Side-chain replacements in a minibinder against an SRPBCC domain-containing protein

The starting design was a 64-residue minibinder of three helices, modelled with its first helix lying across the loops, strands and helices of its target, an SRPBCC domain-containing protein. All structures and binding outcomes described here were computed predictions rather than measurements.

Target sequence: MTANATKRITFERTYTAPLEDVWELWTTKDGIESWWGPEGFSVTVHELDLRAGGLMRYAMTATAPDQVAGMKQAGLPLTSEARLTYSEVTPQRRLGYTTVVDFIQGVAPYDVSTLVELHPNGQAVRMVVTSDAMHSEEWTKRASQGLESQLGKLSKRFQR

Starting binder sequence: MSKREALAILLQELKEEKDPGARKEILFEIARLYLPFEEGETPEEKYQRKADMARKILEEFHNR

This is the structural model for those sequences.
Amino acid sequence: MTANATKRITFERTYTAPLEDVWELWTTKDGIESWWGPEGFSVTVHELDLRAGGLMRYAMTATAPDQVAGMKQAGLPLTSEARLTYSEVTPQRRLGYTTVVDFIQGVAPYDVSTLVELHPNGQAVRMVVTSDAMHSEEWTKRASQGLESQLGKLSKRFQR
Amino acid sequence: MSKREALAILLQELKEEKDPGARKEILFEIARLYLPFEEGETPEEKYQRKADMARKILEEFHNR
């Protein structure tokens, strides 16, 4: 399905950490809230149905002072809800989920699927996160930078 | 990617971009996320609504 397709976004890191600790950061309320979301925002998980077809519903709230001030002046809400639907849950090995991009003017809504793979190797875990390209090269580059930034927060949980 | 994540990415680009024309384009992308099309609106009216929103956002970032 990927012949001649736009290159997907891939992030790979290896952590010296227990496999279950990495899995829990992706799959529990406290774990997700500890790293999920872009810089300057906090996340609250409202619904977490960890199964194929299950919903994760969460809110992102601006917390950085300059973002808060700017959003208030522009009349933008400080908190906004988002959702994803799990497509695959294989405990401690694979987590797949899909989001819908429906907020780009002039672009029909479409799905972006992400797969998280955990590969244990001794005392280490190799994490590979692969996500679909977006509708344009520009937005795919933006998504890649955003994913790298967001997953950098997860990586910090295991740095000394 | 959620709409809020898209906004956060564009805000970071705006903080890093120095070229006035490129900054204006980023601001218009931000406005585009939040300003729905209004039926019957002329192209000029839509442009002005987007410019007003972008101006408000830019003013807050300059005040920091």

The binder's Met1, Lys3, Ala6, Leu10 and Leu33 gathered around the target's aromatic Phe103 and Trp139, and its Glu13 formed a salt bridge with target Arg142. Binder Arg4, Glu5 and Ala8 faced a surface that included target Pro38, Phe41 and Met60. The backbone at the end of the second helix was hydrogen-bonded to target Gln105, while the third helix ran beside the target segment from Asp66 to Leu76. Each mutant was built on, and compared with, the best design up to that point, called the working design. Replacements always refer to binder positions.

1. Met53→Trp left the predicted affinity about the same. In the third helix, both methionine and tryptophan rested against target Leu76, so the larger ring found no new partner. Binder Arg32 and Glu60 lost their packing against target Gln105 and Ala69, respectively. The starting sequence remained the working design.

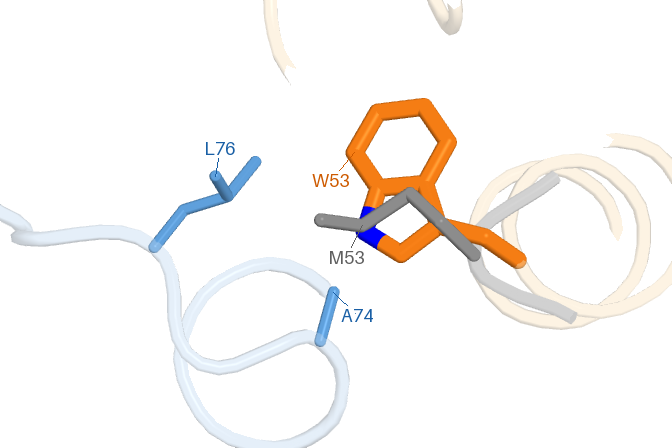
Met53→Trp is shown beside target Ala74 and Leu76, with the old side chain in gray, the new one in orange and target residues in blue. Each close-up shows one of several predicted models, with close polar atoms joined by dashes; the discussion ignores those that don't recur across predictions.

2. With Arg4→Glu + Arg32→Gln engineered in, the binder was predicted to be a looser partner. Arg4, in the first helix, had lain against target Phe41, Met60 and Ser80 and bonded to the backbone of target Pro77 and Leu78. Arg32, in the second, had engaged target Gln105. The mutant could not be placed reliably on the target, so the loss could not be traced to either arginine, and both were retained.

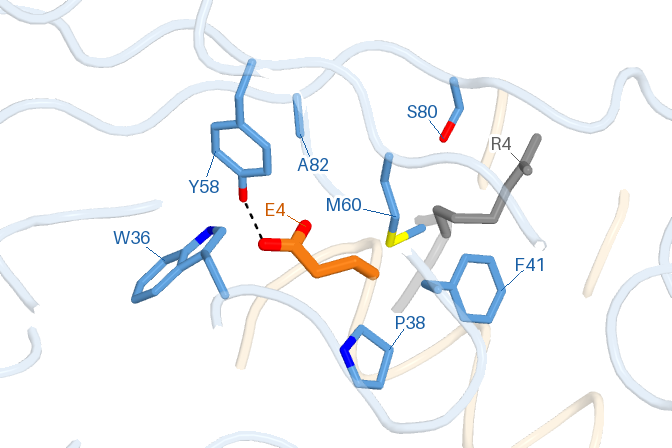
Arg4→Glu is shown among target residues including Phe41, Met60 and Ser80.

3. The computed verdict on Phe61→Tyr + Arg64→Asn was reduced binding. Phe61, late in the third helix, had only grazed target Asp66, while the terminal Arg64 had leaned against it. Removing a positive charge beside that aspartate or adding a hydroxyl to the ring could each have been costly, but no dependable bound structure emerged to distinguish them. The pair was dropped.

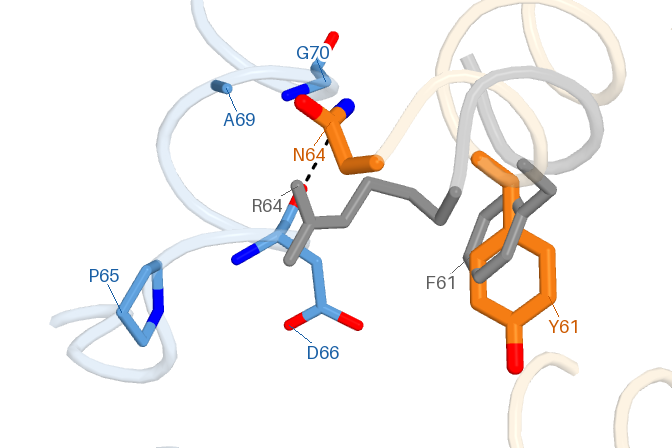
Phe61→Tyr + Arg64→Asn is shown near target Pro65, Asp66, Ala69 and Gly70.

4. Where Glu60→Ala was made, the predicted affinity climbed sharply. The third-helix glutamate had met target Ala69, Gly70 and Gln73, whereas alanine sat against Gly70, Gln73 and Ala74. Binder Glu59 gained a backbone hydrogen bond to target Gln73, binder Arg4 bonded to the backbone of target Met60, and binder Leu7 reached target Leu76. A methyl group probably suited this glycine- and alanine-rich face better than a long, charged chain, letting the helices settle together. This mutant became the working design.

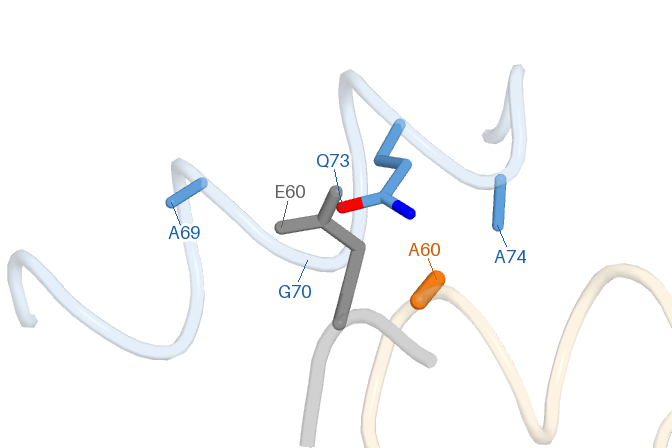
Glu60→Ala is shown against target Ala69, Gly70, Gln73 and Ala74.

5. Leu10→Val + Glu13→Tyr amounted to a large predicted setback. In the first helix, Leu10 had nestled against target Trp139 and Arg142, and Glu13 had paired with the charge of that arginine. Valine is shorter and less suited to a helix, and tyrosine cannot form the salt bridge. Either might have contributed, but the mutant's position on the target was unresolved, and neither was kept.

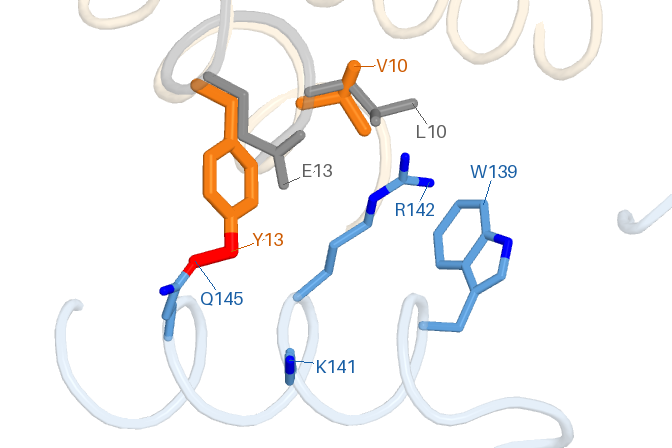
Leu10→Val + Glu13→Tyr is shown with target Trp139, Lys141, Arg142 and Gln145.

6. Arg4→Glu on its own kept the modelled affinity essentially unchanged. Glutamate still lay against target Phe41, Met60 and Ser80, and a hydrogen bond to Ser80 took the place of arginine's bonds to the target backbone, although some neighbouring packing lapsed. This tolerance suggested that the loss in mutant 2 arose from Arg32→Gln or from the combination, with the caveat that the background had since changed. Arg4 stayed.

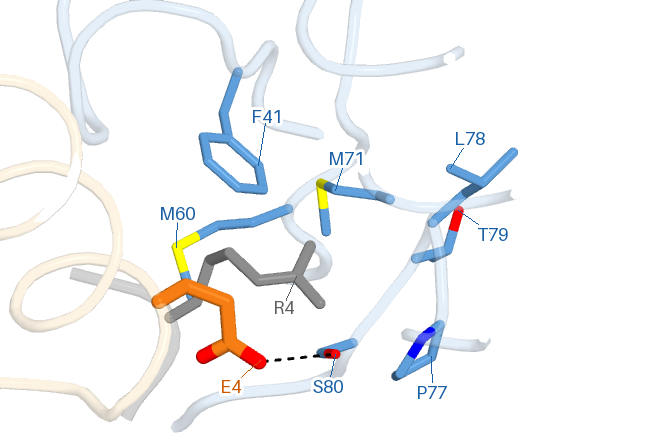
Arg4→Glu is shown with target Phe41, Met60, Met71 and Pro77 through Ser80.

7. Once Glu13→Lys was introduced, the target was expected to find the binder a looser partner. Lysine still touched target Arg142, but two positive charges now stood where the salt bridge had been, and binder Ile9 and Leu10 lost contact with target Gly146 and Arg142, respectively. Binder Glu29 paired with the arginine instead, but also came close to the negative target Glu138, and apparently did not compensate. Glu13 was retained.

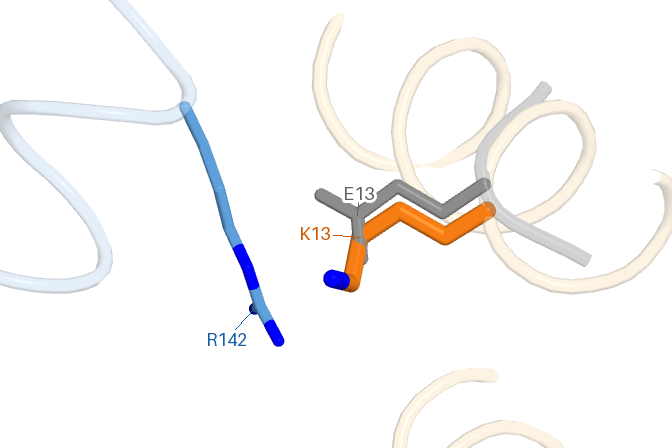
Glu13→Lys is shown opposite target Arg142.

8. For Phe61→Met, the predicted verdict was weaker binding. In the working design, which now carried Ala60, the phenyl ring covered target Gly70 and Met71. Methionine lay against target Asp66 instead, and binder Arg4 lost some of its bonds to the target backbone. A flat, rigid ring seemed to fit the surface over the glycine better than a flexible chain, and Phe61 was kept.

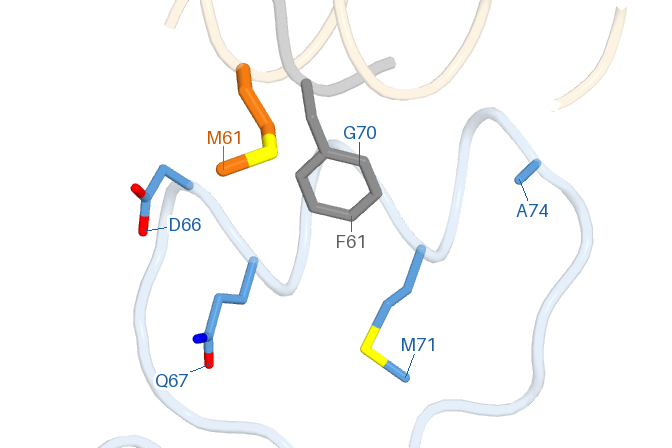
Phe61→Met is shown beside target Asp66, Gln67, Gly70, Met71 and Ala74.

9. When Lys3→Gly was made, the computed affinity fell steeply. Lysine, at the start of the first helix, had rested against target Phe103, which glycine scarcely reached. Binder Arg4 also let go of target Met60, and binder Arg32 lost its backbone bond to target Gln105. Glycine probably both removed packing and loosened the helix, outweighing a new salt bridge from binder Lys15 to target Asp66. The mutant was set aside.

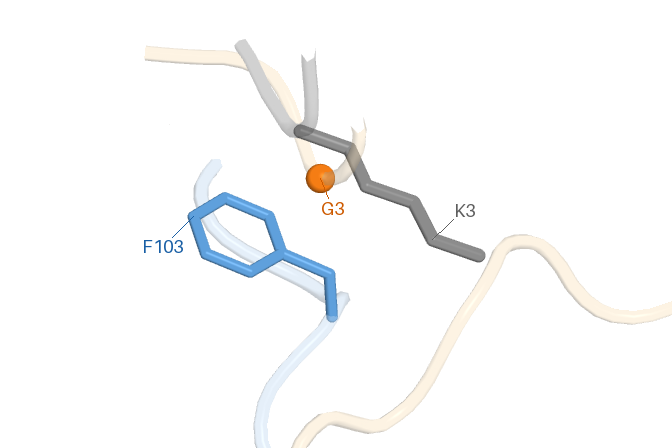
Lys3→Gly is shown next to target Phe103.

10. Phe37→Pro was, in summary, a predicted improvement. Phenylalanine, in the loop after the second helix, had made no lasting contact, and proline only brushed target Gln105. Binder Tyr34 gained contact with target Pro77, while binder Lys46 and Glu59 lost hydrogen bonds to target Gln105 and Gln73, respectively. These contacts did not readily explain the gain, although proline may have stiffened the loop. Pro37 joined Ala60 in the working design.

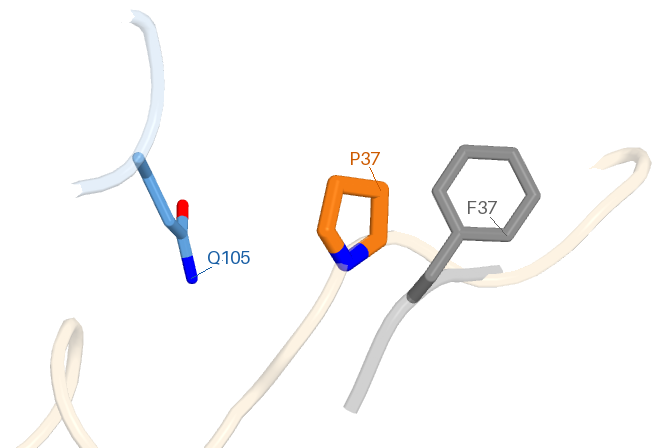
Phe37→Pro is shown near target Gln105.

11. Phe61→Tyr alone lowered the predicted affinity. Tyrosine gave up the ring's seat on target Gly70 and Met71 and merely skimmed target Asp66, while binder Leu7 parted from target Leu76. The hydroxyl was presumably hard to accommodate there, and may also have contributed in mutant 3. Together with the methionine result, this pointed to a preference for a nonpolar aromatic ring. Phe61 remained.

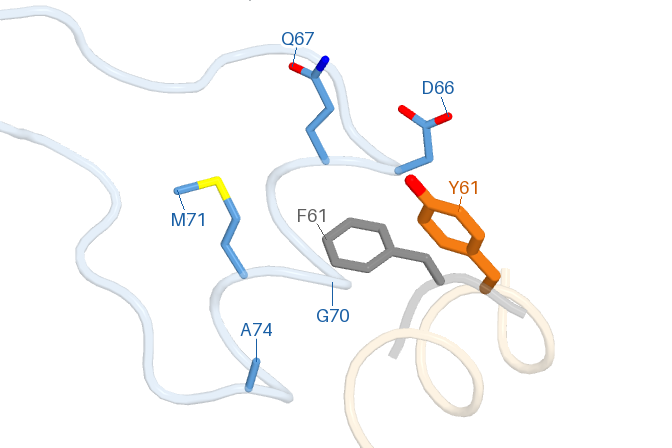
Phe61→Tyr is shown with target Asp66, Gln67, Gly70, Met71 and Ala74.

12. Carrying Ile9→Glu + Ile57→Leu, the binder was modelled as a looser partner. Glu9 kept isoleucine's contacts with target Arg142 and Gly146 and added a hydrogen bond to the Gly146 backbone. Leu57, in the third helix, met target Ala74 more fully than before, but binder Met1 came away from target Phe103. Partly burying a carboxylate may have cost more than its bond returned, though neither replacement was tested alone. Both isoleucines stayed.

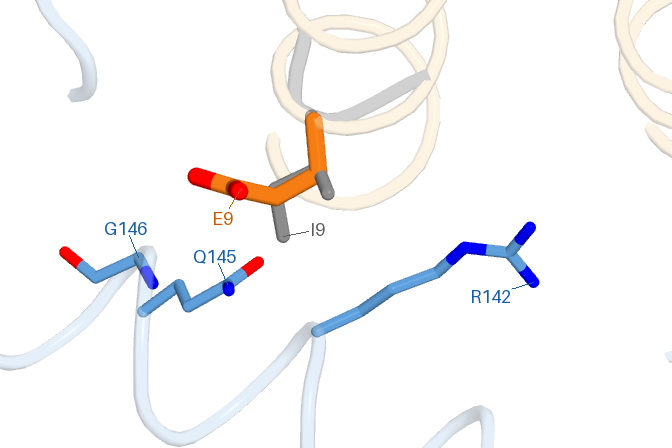
Ile9→Glu is shown against target Arg142, Gln145 and Gly146.

13. The modelled verdict on Ser2→Val + Lys46→Tyr was improved binding. Ser2, just ahead of the first helix, had made only glancing contact with target Met60, Ala82 and Phe103, whereas valine fitted against Met60, Ala82 and Thr99. In the third helix, Tyr46 formed a hydrogen bond to target Gln105, which lysine had hardly reached. The nonpolar packing, the new bond or both could have been responsible, and the pair entered the working design together.

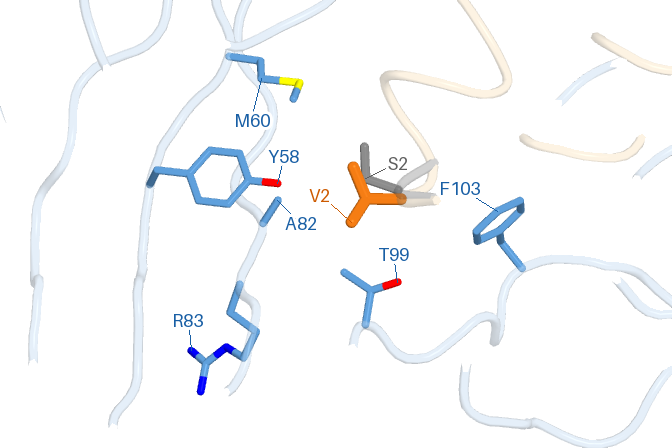
Ser2→Val is shown among target residues including Met60, Ala82, Thr99 and Phe103.

14. Where Ala6→Met was introduced, the expected affinity declined. Alanine in the first helix had sat against target Phe103 and Trp139, and methionine extended to target Ile104 and Met134 as well. However, binder Met1 lost its hold on both aromatic rings, and binder Val2 left target Thr99. The longer side chain appeared to compete for space already used by the binder's amino terminus. Ala6 was kept.

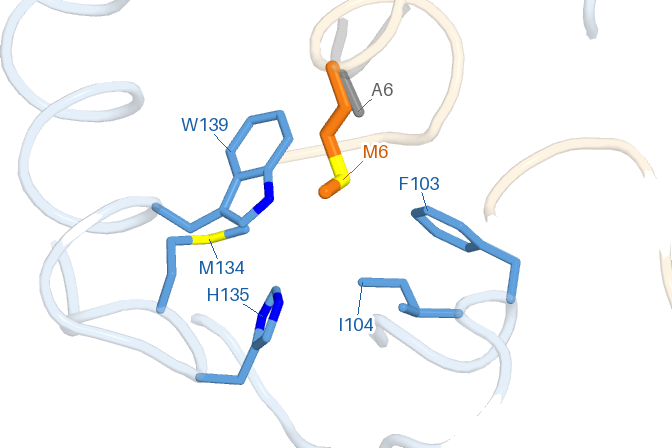
Ala6→Met is shown with target Phe103, Ile104, Met134, His135 and Trp139.

15. Taken together, Lys3→Met + Arg64→Ser represented a severe setback in predicted binding. Lys3 had lain against target Phe103, while Arg64 no longer had a persistent partner. This, along with the glycine result, made position 3 the likelier cause. The replacements were not separated, however, and no trustworthy bound arrangement was obtained. The working design was unchanged.

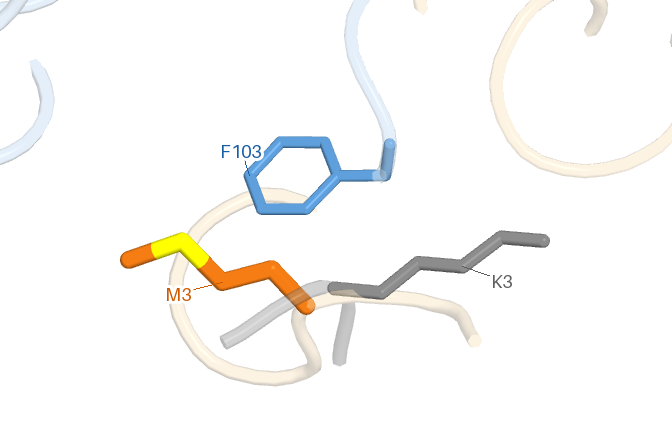
Lys3→Met is shown beside target Phe103.

16. Arg4→Ala had little effect on the computed affinity. Alanine kept contact with target Met60 alone, surrendering the packing against target Phe41 and Ser80 and the hydrogen bonds to the target backbone. Since glutamate had also been tolerated, arginine's extensive contacts seemed to bring little net benefit, perhaps because ordering and desolvating so long a side chain offset them. Alanine was not carried forward.

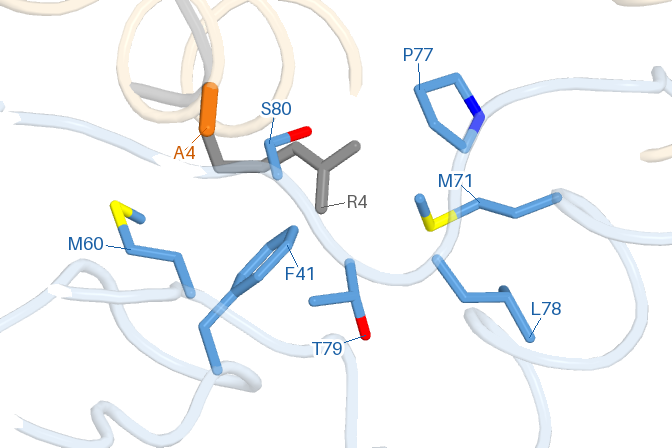
Arg4→Ala is shown with target Phe41, Met60, Met71 and Pro77 through Ser80.

17. With Leu10→Phe + Arg32→Val built in, the binder was predicted to be a far looser partner. Phenylalanine met target Trp139 and Arg142, as leucine had. Val32 turned to target Phe103 and lacked arginine's packing and backbone bond with target Gln105, while binder Met1 lost its backbone bond to target Thr99. Crowding at position 10 and disturbance of the second helix were both plausible causes. Neither replacement was adopted.

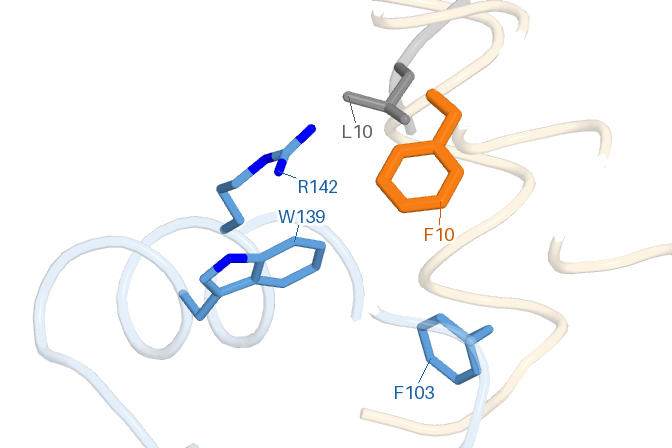
Leu10→Phe is shown near target Phe103, Trp139 and Arg142.

18. The verdict on Glu5→Tyr + Tyr34→Val was greatly reduced predicted binding. Glu5, in the first helix, had adjoined target Pro38 and Met60, and Tyr34, in the second, had covered target Leu76 and Pro77. Added bulk at one site or lost coverage at the other might have been responsible, but without a credible model of the complex this remained conjecture. The pair was discarded.

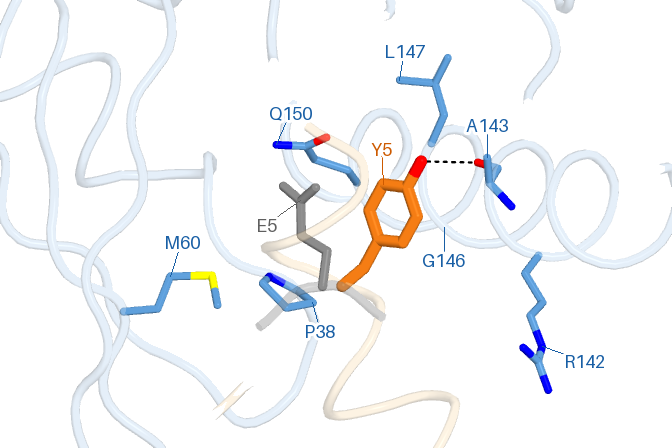
Glu5→Tyr is shown among target residues including Pro38, Met60, Gly146 and Gln150.

The best design overall was mutant 13, which differed from the start by Ser2→Val + Phe37→Pro + Lys46→Tyr + Glu60→Ala. Its interface was modelled with confidence, and its predicted binding was far better than that of the starting design.

Final binder sequence: MVKREALAILLQELKEEKDPGARKEILFEIARLYLPPEEGETPEEYYQRKADMARKILEAFHNR

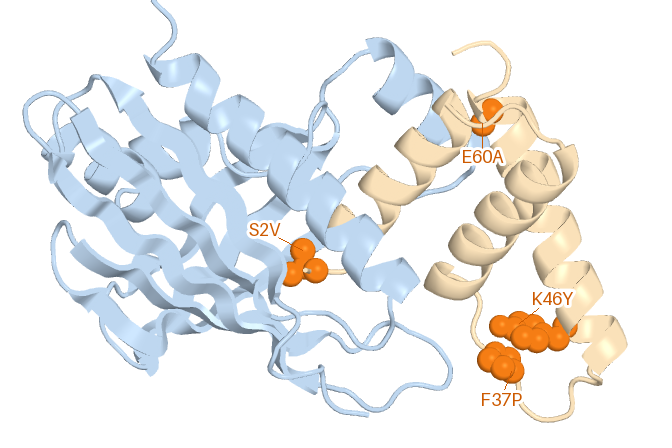
The whole final complex is shown with the target in pale blue, the binder in pale orange and the side chains that differ from the start as orange spheres.

The predictions favored a binder whose amino terminus and first helix fitted closely around target Phe103, Trp139 and Arg142. On the binder, this meant lysine at position 3, a small residue at 6 that left room for Met1, and a negative charge at 13. The aliphatic Ile9 and Leu10 also appeared worth keeping, as did Glu5, Arg32 and Tyr34, although these were changed only in pairs. Against the target helix bearing Gly70, the preferred binder residues were a small alanine at 60 and a nonpolar phenylalanine at 61. Proline at loop position 37 was also favored, as was the combination of a nonpolar Val2 with a Tyr46 able to bond to target Gln105.

Binder positions 4 and 53 tolerated the replacements tried, so a contact did not by itself mark a residue as essential. The features to avoid, according to the predictions, were glycine at binder position 3, extra bulk at 6, a positive charge at 13, a long acidic side chain at 60, and a flexible or hydroxyl-bearing substitute for the ring at 61.